Mutating an antibody against 2-C-methyl-D-erythritol 2,4-cyclodiphosphate synthase

Our target is bacterial 2-C-methyl-D-erythritol 2,4-cyclodiphosphate synthase: MRIGYGYDVHPLGPGRKLILGGIEIPHDKGLLGHSDSDVLVHAVCDALLGAMGEGDLGRHYPSSDQRYKDISSLTLLADVAAKLKAKGYRVGNIDTVIVAQAPRLGGYLAAMGKRLAETLGIDAGLVNVKVKSGEGLDAVGNEAGMIAHAVCLIESS

We start from this antibody Fv, numbered sequentially along each chain: VH: QVQLVQSGGGVVQPRRSLRLSCAASGFTFSRSFMHWVRQAPGKGLEWVAVIGAIFGTTYYADSVKGRFTVSRDNSKNTLYLQMNSLRAEDTSVYYCARVSEESIVRGEGFALLDTWGQGTLVTVSS VL: QPVLTQPPSASGSPGQRVTISCSGSSSNIGSNPVNWYQQLPGTAPKLLIYSDNKRPSGVPDRFSGSKSGTSASLAISGLQSEDEAVYYCAASDFGSPSFVVFGGGTKLTVL

The predicted pose of the binder on its target:
């Protein structure tokens, strides 16, 4: 068995859709960045890449590459899933947390977990998505950004 | 219109090589997973190879591993299958097929081959 | 030895309803979307049903799909002579050496 850990942070700003776990969430701000900036999917990608000993998304998907501007982060996760199979691994489980002050995310967490599992080709019960508020503290608590953490186990097939 | 147009087939002797081409149009080729699937005369579909969109990860069926190489040229919107050390059992119609970026983002998975090329016959015969 | 099991043949009379089964495992149908492909004689396969039960644009609503546990089913109601084809189920499978697994195909004859 191998463990992996992923962390990602993105600022919030106007003029972008808010995409988390591949789910569009109604809000007047979205996460900023080169891709669709889905902080949850990025953290999961980094956890899985880390578990394989393959670095992180930045090694495999440079933000300077214009071919990938505004790409869906689920496409990146699908490529990570293909890499898992090519290296002879399967996902054991994935646990995650989103740290966000607003909007309220509780009604979307199950859909996020399901979408992550569908993209990875695994049972939805192997993916857990949690949310914690910023408690009004620091940049997240002031709605300036969002954070995601992901932890995973992978196993030899 | 989404299209996959294949070329490069033919009759070839055993242990020789052949390269198949699959020209794509009407979609963002660089963001799509691409597959090769073959069908021996009178038989069912057999998956052959996949190439990923972003990392370019390749994976092969055991029956072709070490002999076939899938590649893509995103500047030409073209998928290739290099077939080396051909055997009689490689005789098949070869199809290229795509998994669209849209299918992936909707959670529809890697196996949704939503567009197929017309097929290219490869006959390996002395 | 396809990973997904289909009956090799099926038949029905015009206007009748026919079902085609597809049996798999927890590593494929149980965890992944099932797609169905129609292959008319002499042509490439065409997507018929995706995500277990959805139809692409242009596929008549007399074609329907369903999934229960590790099994899937394609139903064709109001059977017509142009439905004579081979039908394949397919899914992803992390438990198989193949990236995509297909059923063996079901040849449908319209009587």
């Amino acid at each position: 068995m191998r463990i992996g850990y992923g962390y990602d942070v993105h600022p919030l700003g106007p003029g972008r859709k808010l995409i988390l776990g591949g789910i569009e969430i109604p809000h007047d701000k979205g996460l900023l960045g080169h891709s669709d900036s889905d902080v949850l999917v990025h953290a999961v990608c980094d956890a899985l890449l880390g578990a394989m000993g393959e670095g992180d998304l930045g090694r495999h998907y440079p933000s300077s590459d214009q071919r990938y501007k505004d790409i869906s982060s689920l496409t990146l996760l699908a490529d990570v899933a293909a890499k898992l199979k090519a290296k002879g691994y399967r996902v054991g489980n994935i646990d995650t947390v989103i740290v966000a002050q607003a909007p309220r995310l509780g009604g979307y967490l199950a859909a996020m977990g399901k979408r992550l599992a569908e993209t990875l080709g695994i049972d939805a019960g192997l993916v857990n998505v949690k949310v914690k508020s910023g408690e009004g503290l620091d940049a997240v608590g002031n709605e300036a950004g969002m954070i995601a953490h992901a932890v995973c186990l992978i196993e030899s097939s | 219109q989404v299209q996959l147009v294949q070329s490069g087939g033919g009759v070839v002797q055993p242990r020789r090589s052949l390269r198949l081409s699959c020209a794509a149009s009407g979609f963002t080729f660089s963001r799509s997973f691409m597959h090769w699937v073959r069908q021996a005369p009178g038989k069912g579909l057999e998956w052959v190879a996949v190439i990923g969109a972003i990392f370019g990860t390749t994976y092969y069926a055991d029956s072709v591993k070490g002999r076939f190489t899938v590649s893509r040229d995103n500047s030409k919107n073209t998928l290739y299958l290099q077939m080396n050390s051909l055997r009689a059992e490689d005789t098949s119609v070869y199809y290229c097929a795509r998994v669209s970026e849209e299918s992936i983002v909707r959670g529809e998975g890697f196996a949704l081959l939503d567009t197929w090329g017309q097929g290219t016959l490869v006959t390996v015969s002395s | 030895q396809p990973v997904l099991t289909q009956p090799p043949s099926a038949s029905g009379s015009p206007g009748q309803r026919v079902t085609i089964s597809c049996s798999g495992s927890s590593s494929n149908i149980g965890s992944n979307p099932v797609n169905w492909y129609q292959q008319l004689p002499g042509t490439a396969p065409k997507l018929l049903i995706y995500s277990d039960n959805k139809r692409p644009s242009g596929v008549p609503d007399r074609f329907s799909g369903s999934k229960s546990g590790t099994s899937a089913s394609l139903a064709i109601s109001g059977l017509q002579s142009e439905d004579e084809a081979v039908y394949y189920c397919a899914a992803s499978d992390f438990g198989s050496p193949s990236f995509v697994v297909f059923g063996g195909g079901t040849k449908l004859t319209v009587l």

Every structure and every change in binding here is a computed prediction, unconfirmed by measurement.

We begin with heavy-chain p.Arg106Asp + light-chain p.Phe99Arg, which comes out far behind the starting design in the prediction. Arg106 only grazes the target, while Phe99 rests against target Ala82 and Lys85. The variant cannot be placed reliably, so we can only suspect that a positive charge beside that lysine is a poor substitute for a ring.

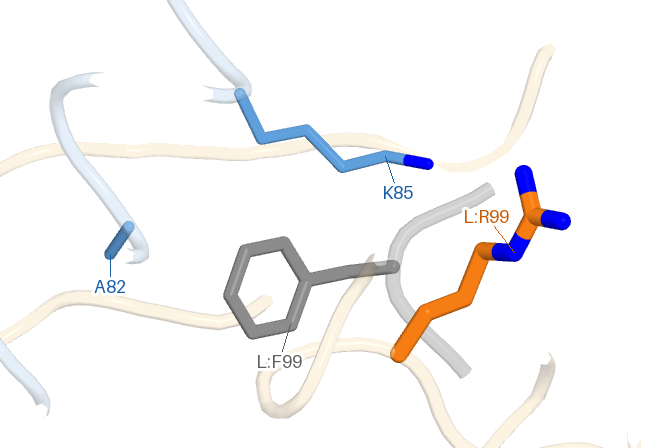
Light-chain p.Phe99Arg near target Ala82 and Lys85, with the old side chain gray, the new one orange and target residues blue. Dashes in these pictures mark polar contacts in a single prediction; the text follows the consensus of the predictions, so the two can differ.

Next, heavy-chain p.Gly107Ser + light-chain p.Ser31Asn comes out behind in the prediction. Both positions gain contact: Ser107 hydrogen-bonds to target Thr119, and Asn31 to the backbone of target Asp123. These contacts do not explain the setback.

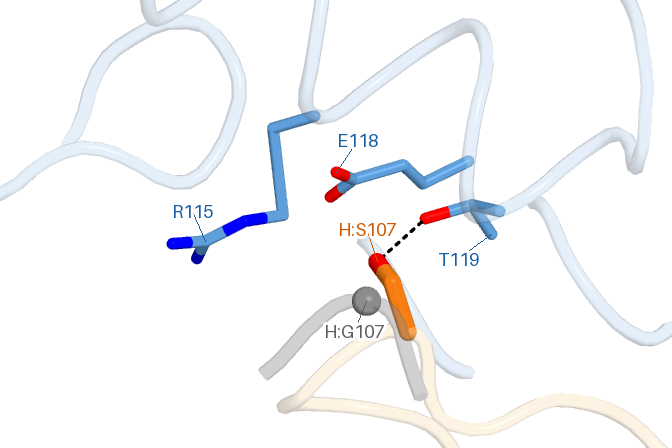
Heavy-chain p.Gly107Ser beside target Arg115, Glu118 and Thr119.

With heavy-chain p.Phe110Arg + light-chain p.Phe94Asp, the design comes out ahead in the prediction and becomes the running best. Position 110 trades packing against target Ala78 and Ala81 for a hydrogen bond to the backbone of target Leu120. Asp94 stays peripheral but approaches target Arg90. Either the bond or the opposite charges could be helping.

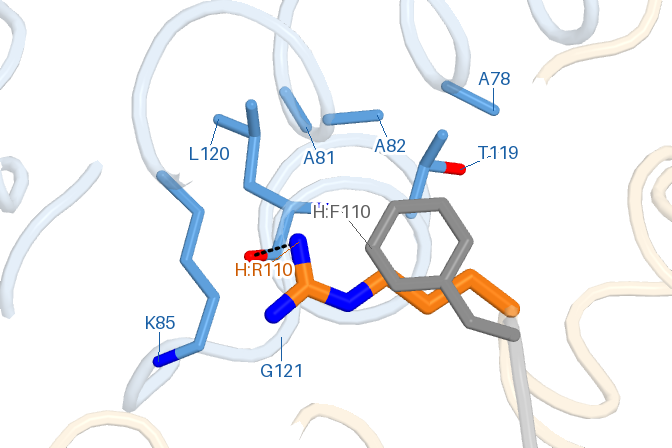
Heavy-chain p.Phe110Arg among target Ala78, Ala81, Lys85 and Leu120.

On that background, heavy-chain p.Ile54Phe + light-chain p.Asn32Gln comes out ahead in the prediction, and we carry both forward. Phe54 lies against target Arg67, Tyr68 and Ile71, giving up several of isoleucine's contacts, including a backbone hydrogen bond to target Asp79. Where Asn32 simply touches target Gly121, the longer glutamine hydrogen-bonds to the backbone there and at Ile122. Its reach may be the advantage, though neither mutation is tested alone.

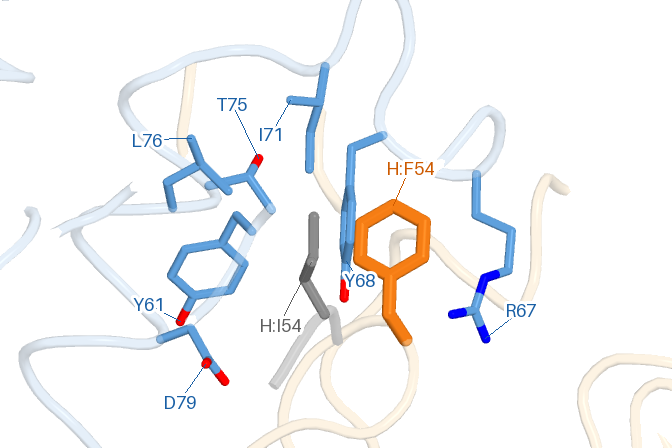
Heavy-chain p.Ile54Phe with target Arg67, Tyr68, Ile71 and Asp79.

Now take heavy-chain p.Tyr59Ser + light-chain p.Ser92Leu. The prediction puts it behind the running best. Tyr59 covers target Lys85 and Ala86, whereas serine makes no lasting contact. Leu92 settles against target Gly121, apparently too little to compensate.

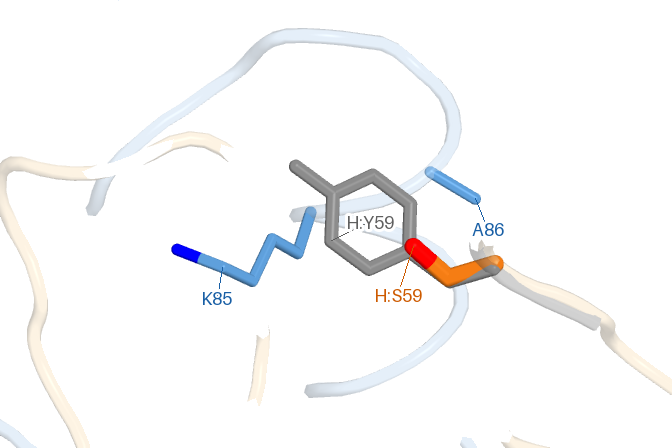
Heavy-chain p.Tyr59Ser beside target Lys85 and Ala86.

The step heavy-chain p.Phe54Arg + p.Glu101Arg lands far behind in the prediction. It removes a ring from target Tyr68 and Ile71, along with a glutamate that hydrogen-bonds to target Thr75 and the Ser72 backbone. No dependable binding arrangement emerges, but arginine plausibly suits neither role.

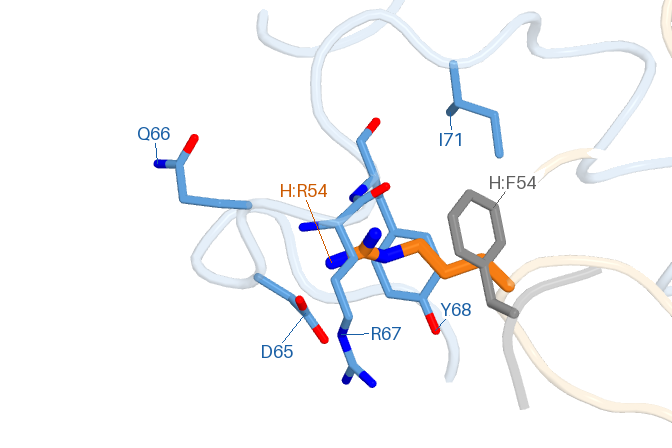
Heavy-chain p.Phe54Arg, overlaid on the earlier design's pose, near target Arg67, Tyr68 and Ile71.

What about heavy-chain p.Thr57Leu + light-chain p.Asp94Gln? It comes out far behind in the prediction. In the running best, Asp94 forms a salt bridge with target Arg90; neutral glutamine instead bonds to the backbone of target Val91. Position 57 shifts from target Ala82 toward Asp79, and heavy-chain Glu101 lets go of target Thr75. Losing the charge pair is one likely cost.

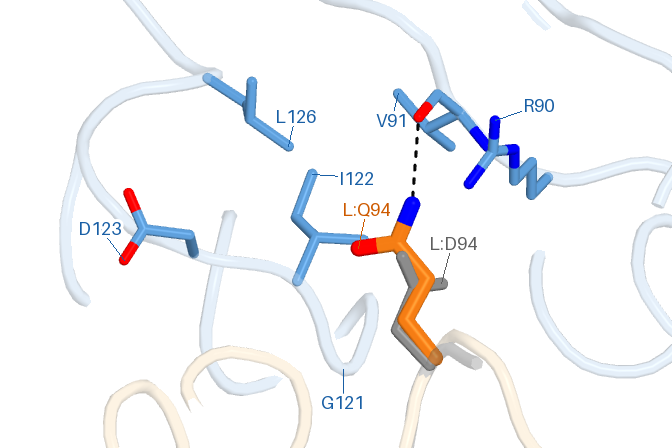
Light-chain p.Asp94Gln near target Arg90, Val91 and Ile122.

Light-chain p.Gln32His + p.Asp93Gln falls far behind in the prediction. Histidine still touches target Gly121 but loses glutamine's hydrogen bonds to that loop, perhaps because a rigid ring cannot aim its donor as freely. Position 93 also loses its faint contact with target Lys85, and its negative charge.

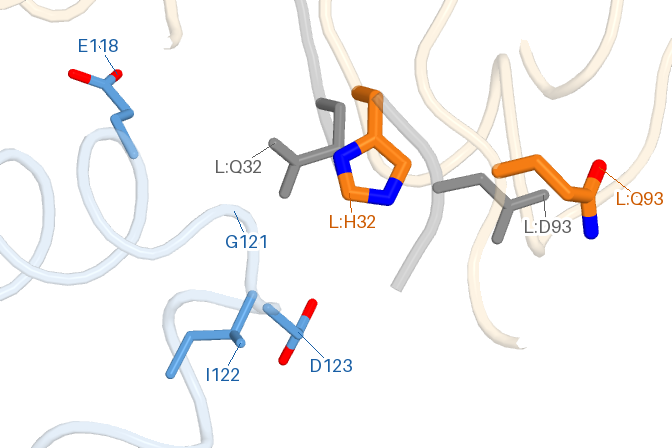
Light-chain p.Gln32His + p.Asp93Gln with target Glu118, Gly121, Ile122 and Asp123.

For heavy-chain p.Tyr59Met + light-chain p.Phe99Val, the prediction leaves us far behind. Both original rings lean on target Lys85. Methionine keeps that contact but loses target Ala86, and valine holds neither target Ala82 nor Lys85. Broad rings probably cover the alanines and lysine's hydrocarbon stem better.

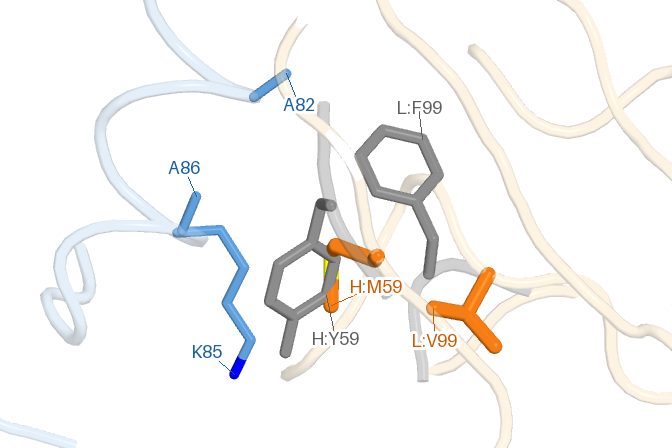
Heavy-chain p.Tyr59Met + light-chain p.Phe99Val around target Ala82, Lys85 and Ala86.

Then comes heavy-chain p.Phe33Asn + p.Ile104Asn, which ends up far behind in the prediction. Phe33 sits against target Ala78 and Asp79, which asparagine hardly reaches. Asn104 keeps target Leu74 and gains a hydrogen bond to Thr75, but leaves Ala78. This helix face seems to prefer nonpolar cover.

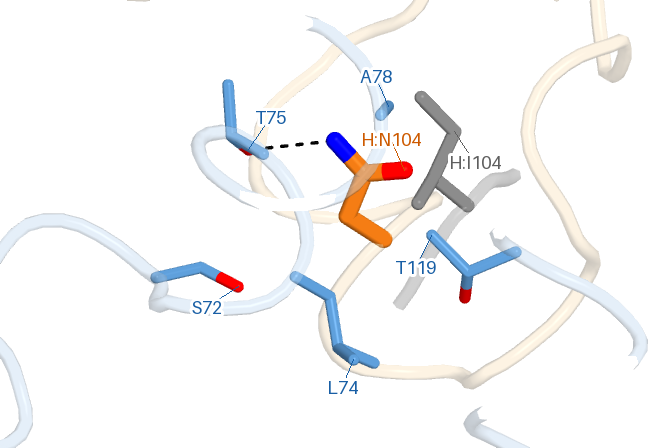
Heavy-chain p.Ile104Asn beside target Leu74, Thr75 and Ala78.

Pairing heavy-chain p.Glu101Ile + light-chain p.Gln32Arg puts the design behind in the prediction. Arginine preserves glutamine's bonds to the backbone of target Gly121 and Ile122. Isoleucine, however, cannot make glutamate's hydrogen bonds to target Ser72 and Thr75, which looks like the clearer loss.

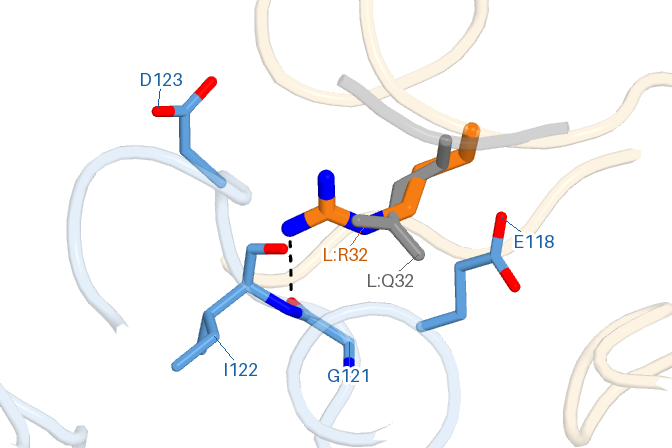
Light-chain p.Gln32Arg near target Gly121 and Ile122.

Heavy-chain p.Glu101Thr + p.Arg110Trp comes out behind in the prediction. Threonine is polar but seems too short to keep the bonds to target Ser72 and Thr75. Tryptophan retains arginine's packing against target Leu120 and Gly121 without its hydrogen bond, so both mutations sacrifice polar contacts.

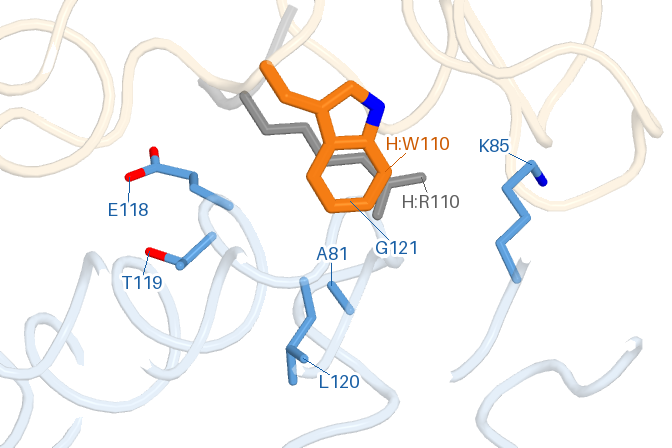
Heavy-chain p.Arg110Trp with target Lys85, Leu120 and Gly121.

With heavy-chain p.Arg110Gly + light-chain p.Ser31Gly, we come out far behind in the prediction. The glycines give up contact with target Leu120, Gly121 and Asp123, and light-chain Asp94 loses its salt bridge. Removing arginine's charge from beside target Lys85 apparently cannot offset this.

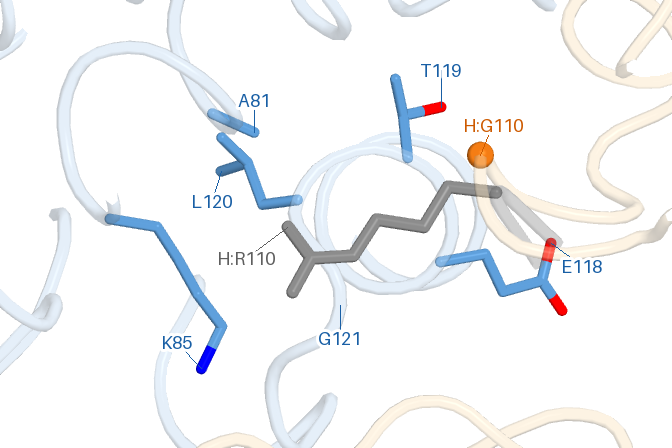
Heavy-chain p.Arg110Gly with target Lys85, Leu120 and Gly121.

Consider heavy-chain p.Phe55Tyr + p.Gly107Val, which the prediction places behind. Either ring at 55 touches target Arg67, and valine adds packing against target Arg115 and Glu118. Meanwhile, heavy-chain Glu101 loses target Thr75. As with serine earlier, added contact at 107 comes with no overall gain, so glycine's flexibility may matter.

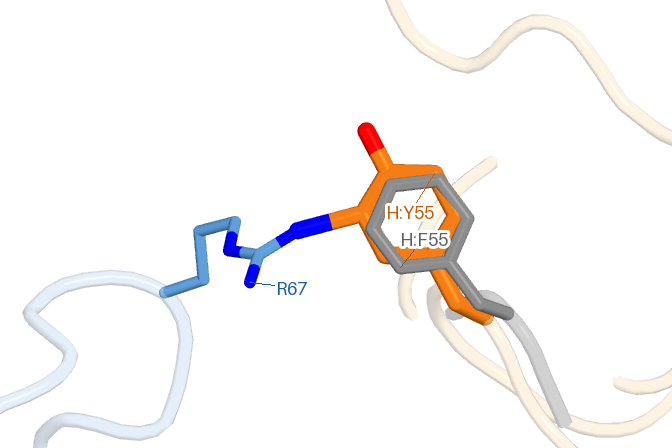
Heavy-chain p.Phe55Tyr beside target Arg67.

Light-chain p.Gln32Gly + p.Ser96Leu comes out far behind in the prediction. Glycine abandons target Gly121 and Ile122, while position 96 loses its backbone hydrogen bond to target Lys85. Leucine has the same backbone groups as serine, so its bulk may be shifting the loop.

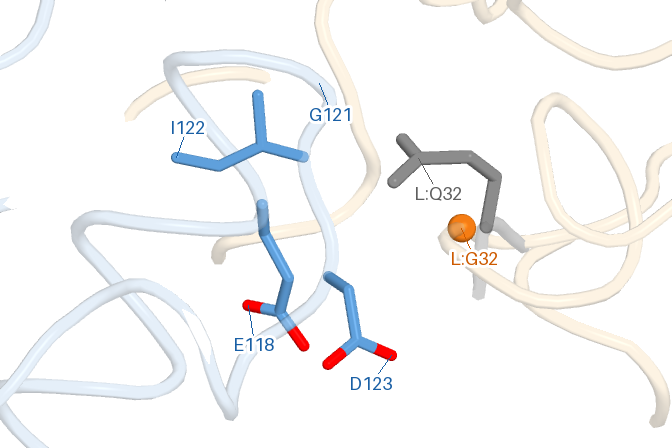
Light-chain p.Gln32Gly near target Gly121 and Ile122.

Now heavy-chain p.Ala53Pro + p.Glu108Gly comes out ahead in the prediction and becomes the running best. Proline presses against target Asp79, which alanine only brushes, and neighboring heavy-chain Phe54 gains target Tyr61 and Thr75, although some contacts around target Gly121 lapse. Position 108 has no lasting contact before or after. Proline may steady its loop, but glycine could also help indirectly.

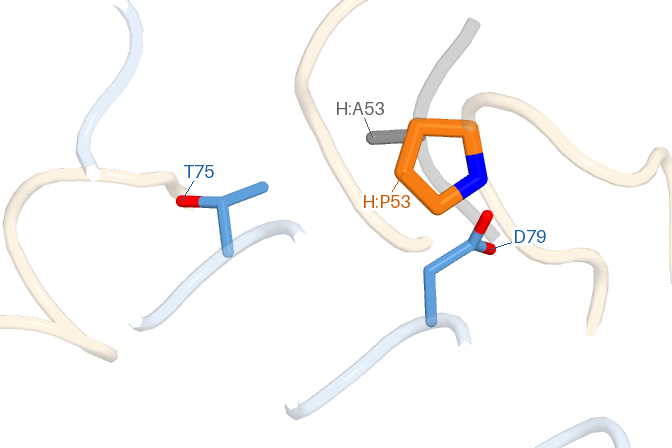
Heavy-chain p.Ala53Pro beside target Thr75 and Asp79.

From there, heavy-chain p.Phe54Leu + light-chain p.Gln32Arg falls behind in the prediction. Leucine keeps most of the ring's partners but misses target Thr75. Arginine keeps the bond to target Gly121 and adds packing against Ile122. Leucine may fill its site less well, though this arginine also appears in an earlier setback.

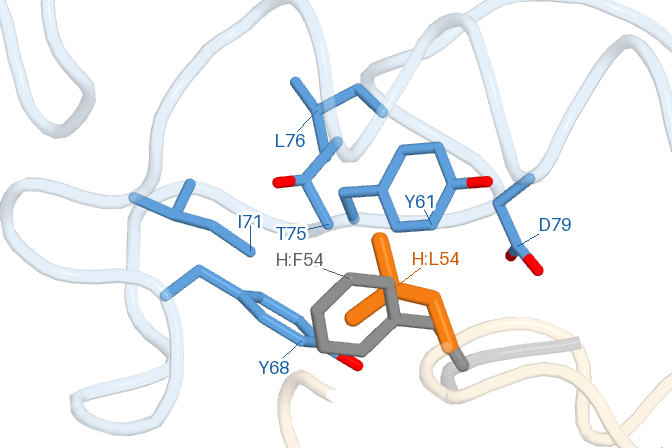
Heavy-chain p.Phe54Leu among target Tyr61, Tyr68, Ile71, Thr75, Leu76 and Asp79.

The overall best therefore carries heavy-chain p.Ala53Pro + p.Ile54Phe + p.Glu108Gly + p.Phe110Arg and light-chain p.Asn32Gln + p.Phe94Asp. It comes out far ahead of the start in the prediction, with a confidently modelled interface.

Here is its sequence: VH: QVQLVQSGGGVVQPRRSLRLSCAASGFTFSRSFMHWVRQAPGKGLEWVAVIGPFFGTTYYADSVKGRFTVSRDNSKNTLYLQMNSLRAEDTSVYYCARVSEESIVRGGGRALLDTWGQGTLVTVSS VL: QPVLTQPPSASGSPGQRVTISCSGSSSNIGSQPVNWYQQLPGTAPKLLIYSDNKRPSGVPDRFSGSKSGTSASLAISGLQSEDEAVYYCAASDDGSPSFVVFGGGTKLTVL

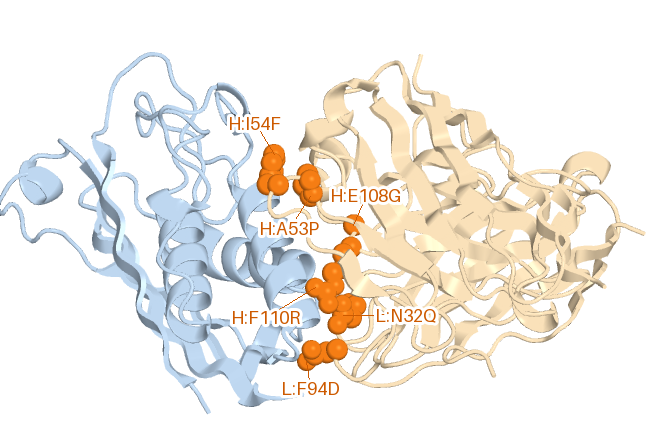
The whole final complex, with the target pale blue, the binder pale orange and side chains that differ from the start as orange spheres.

So what does this target want? Because the mutations come in pairs, each preference is an inference. The predictions favor nonpolar cover along its helices: heavy-chain Phe54 and Phe55 around target Tyr61 and Asp79, with Pro53 beside them; heavy-chain Phe33 and Ile104 over target Ala78; and heavy-chain Tyr59 and light-chain Phe99 against target Lys85.

Around that core, they favor polar groups with the right reach: heavy-chain Glu101 for target Ser72 and Thr75, and heavy-chain Arg110 and light-chain Gln32 for the target backbone at Leu120 and Gly121. They also favor a small light-chain Ser96 by target Lys85, an acidic light-chain Asp94 near target Arg90 (though its salt bridge is not evident in the final model), and glycines at heavy-chain 107 and 108.

They disfavor shrinking the interface rings, putting arginine at heavy-chain 54 or light-chain 99, and trading these hydrogen bonds for bulk. An added contact alone is no assurance of better predicted binding.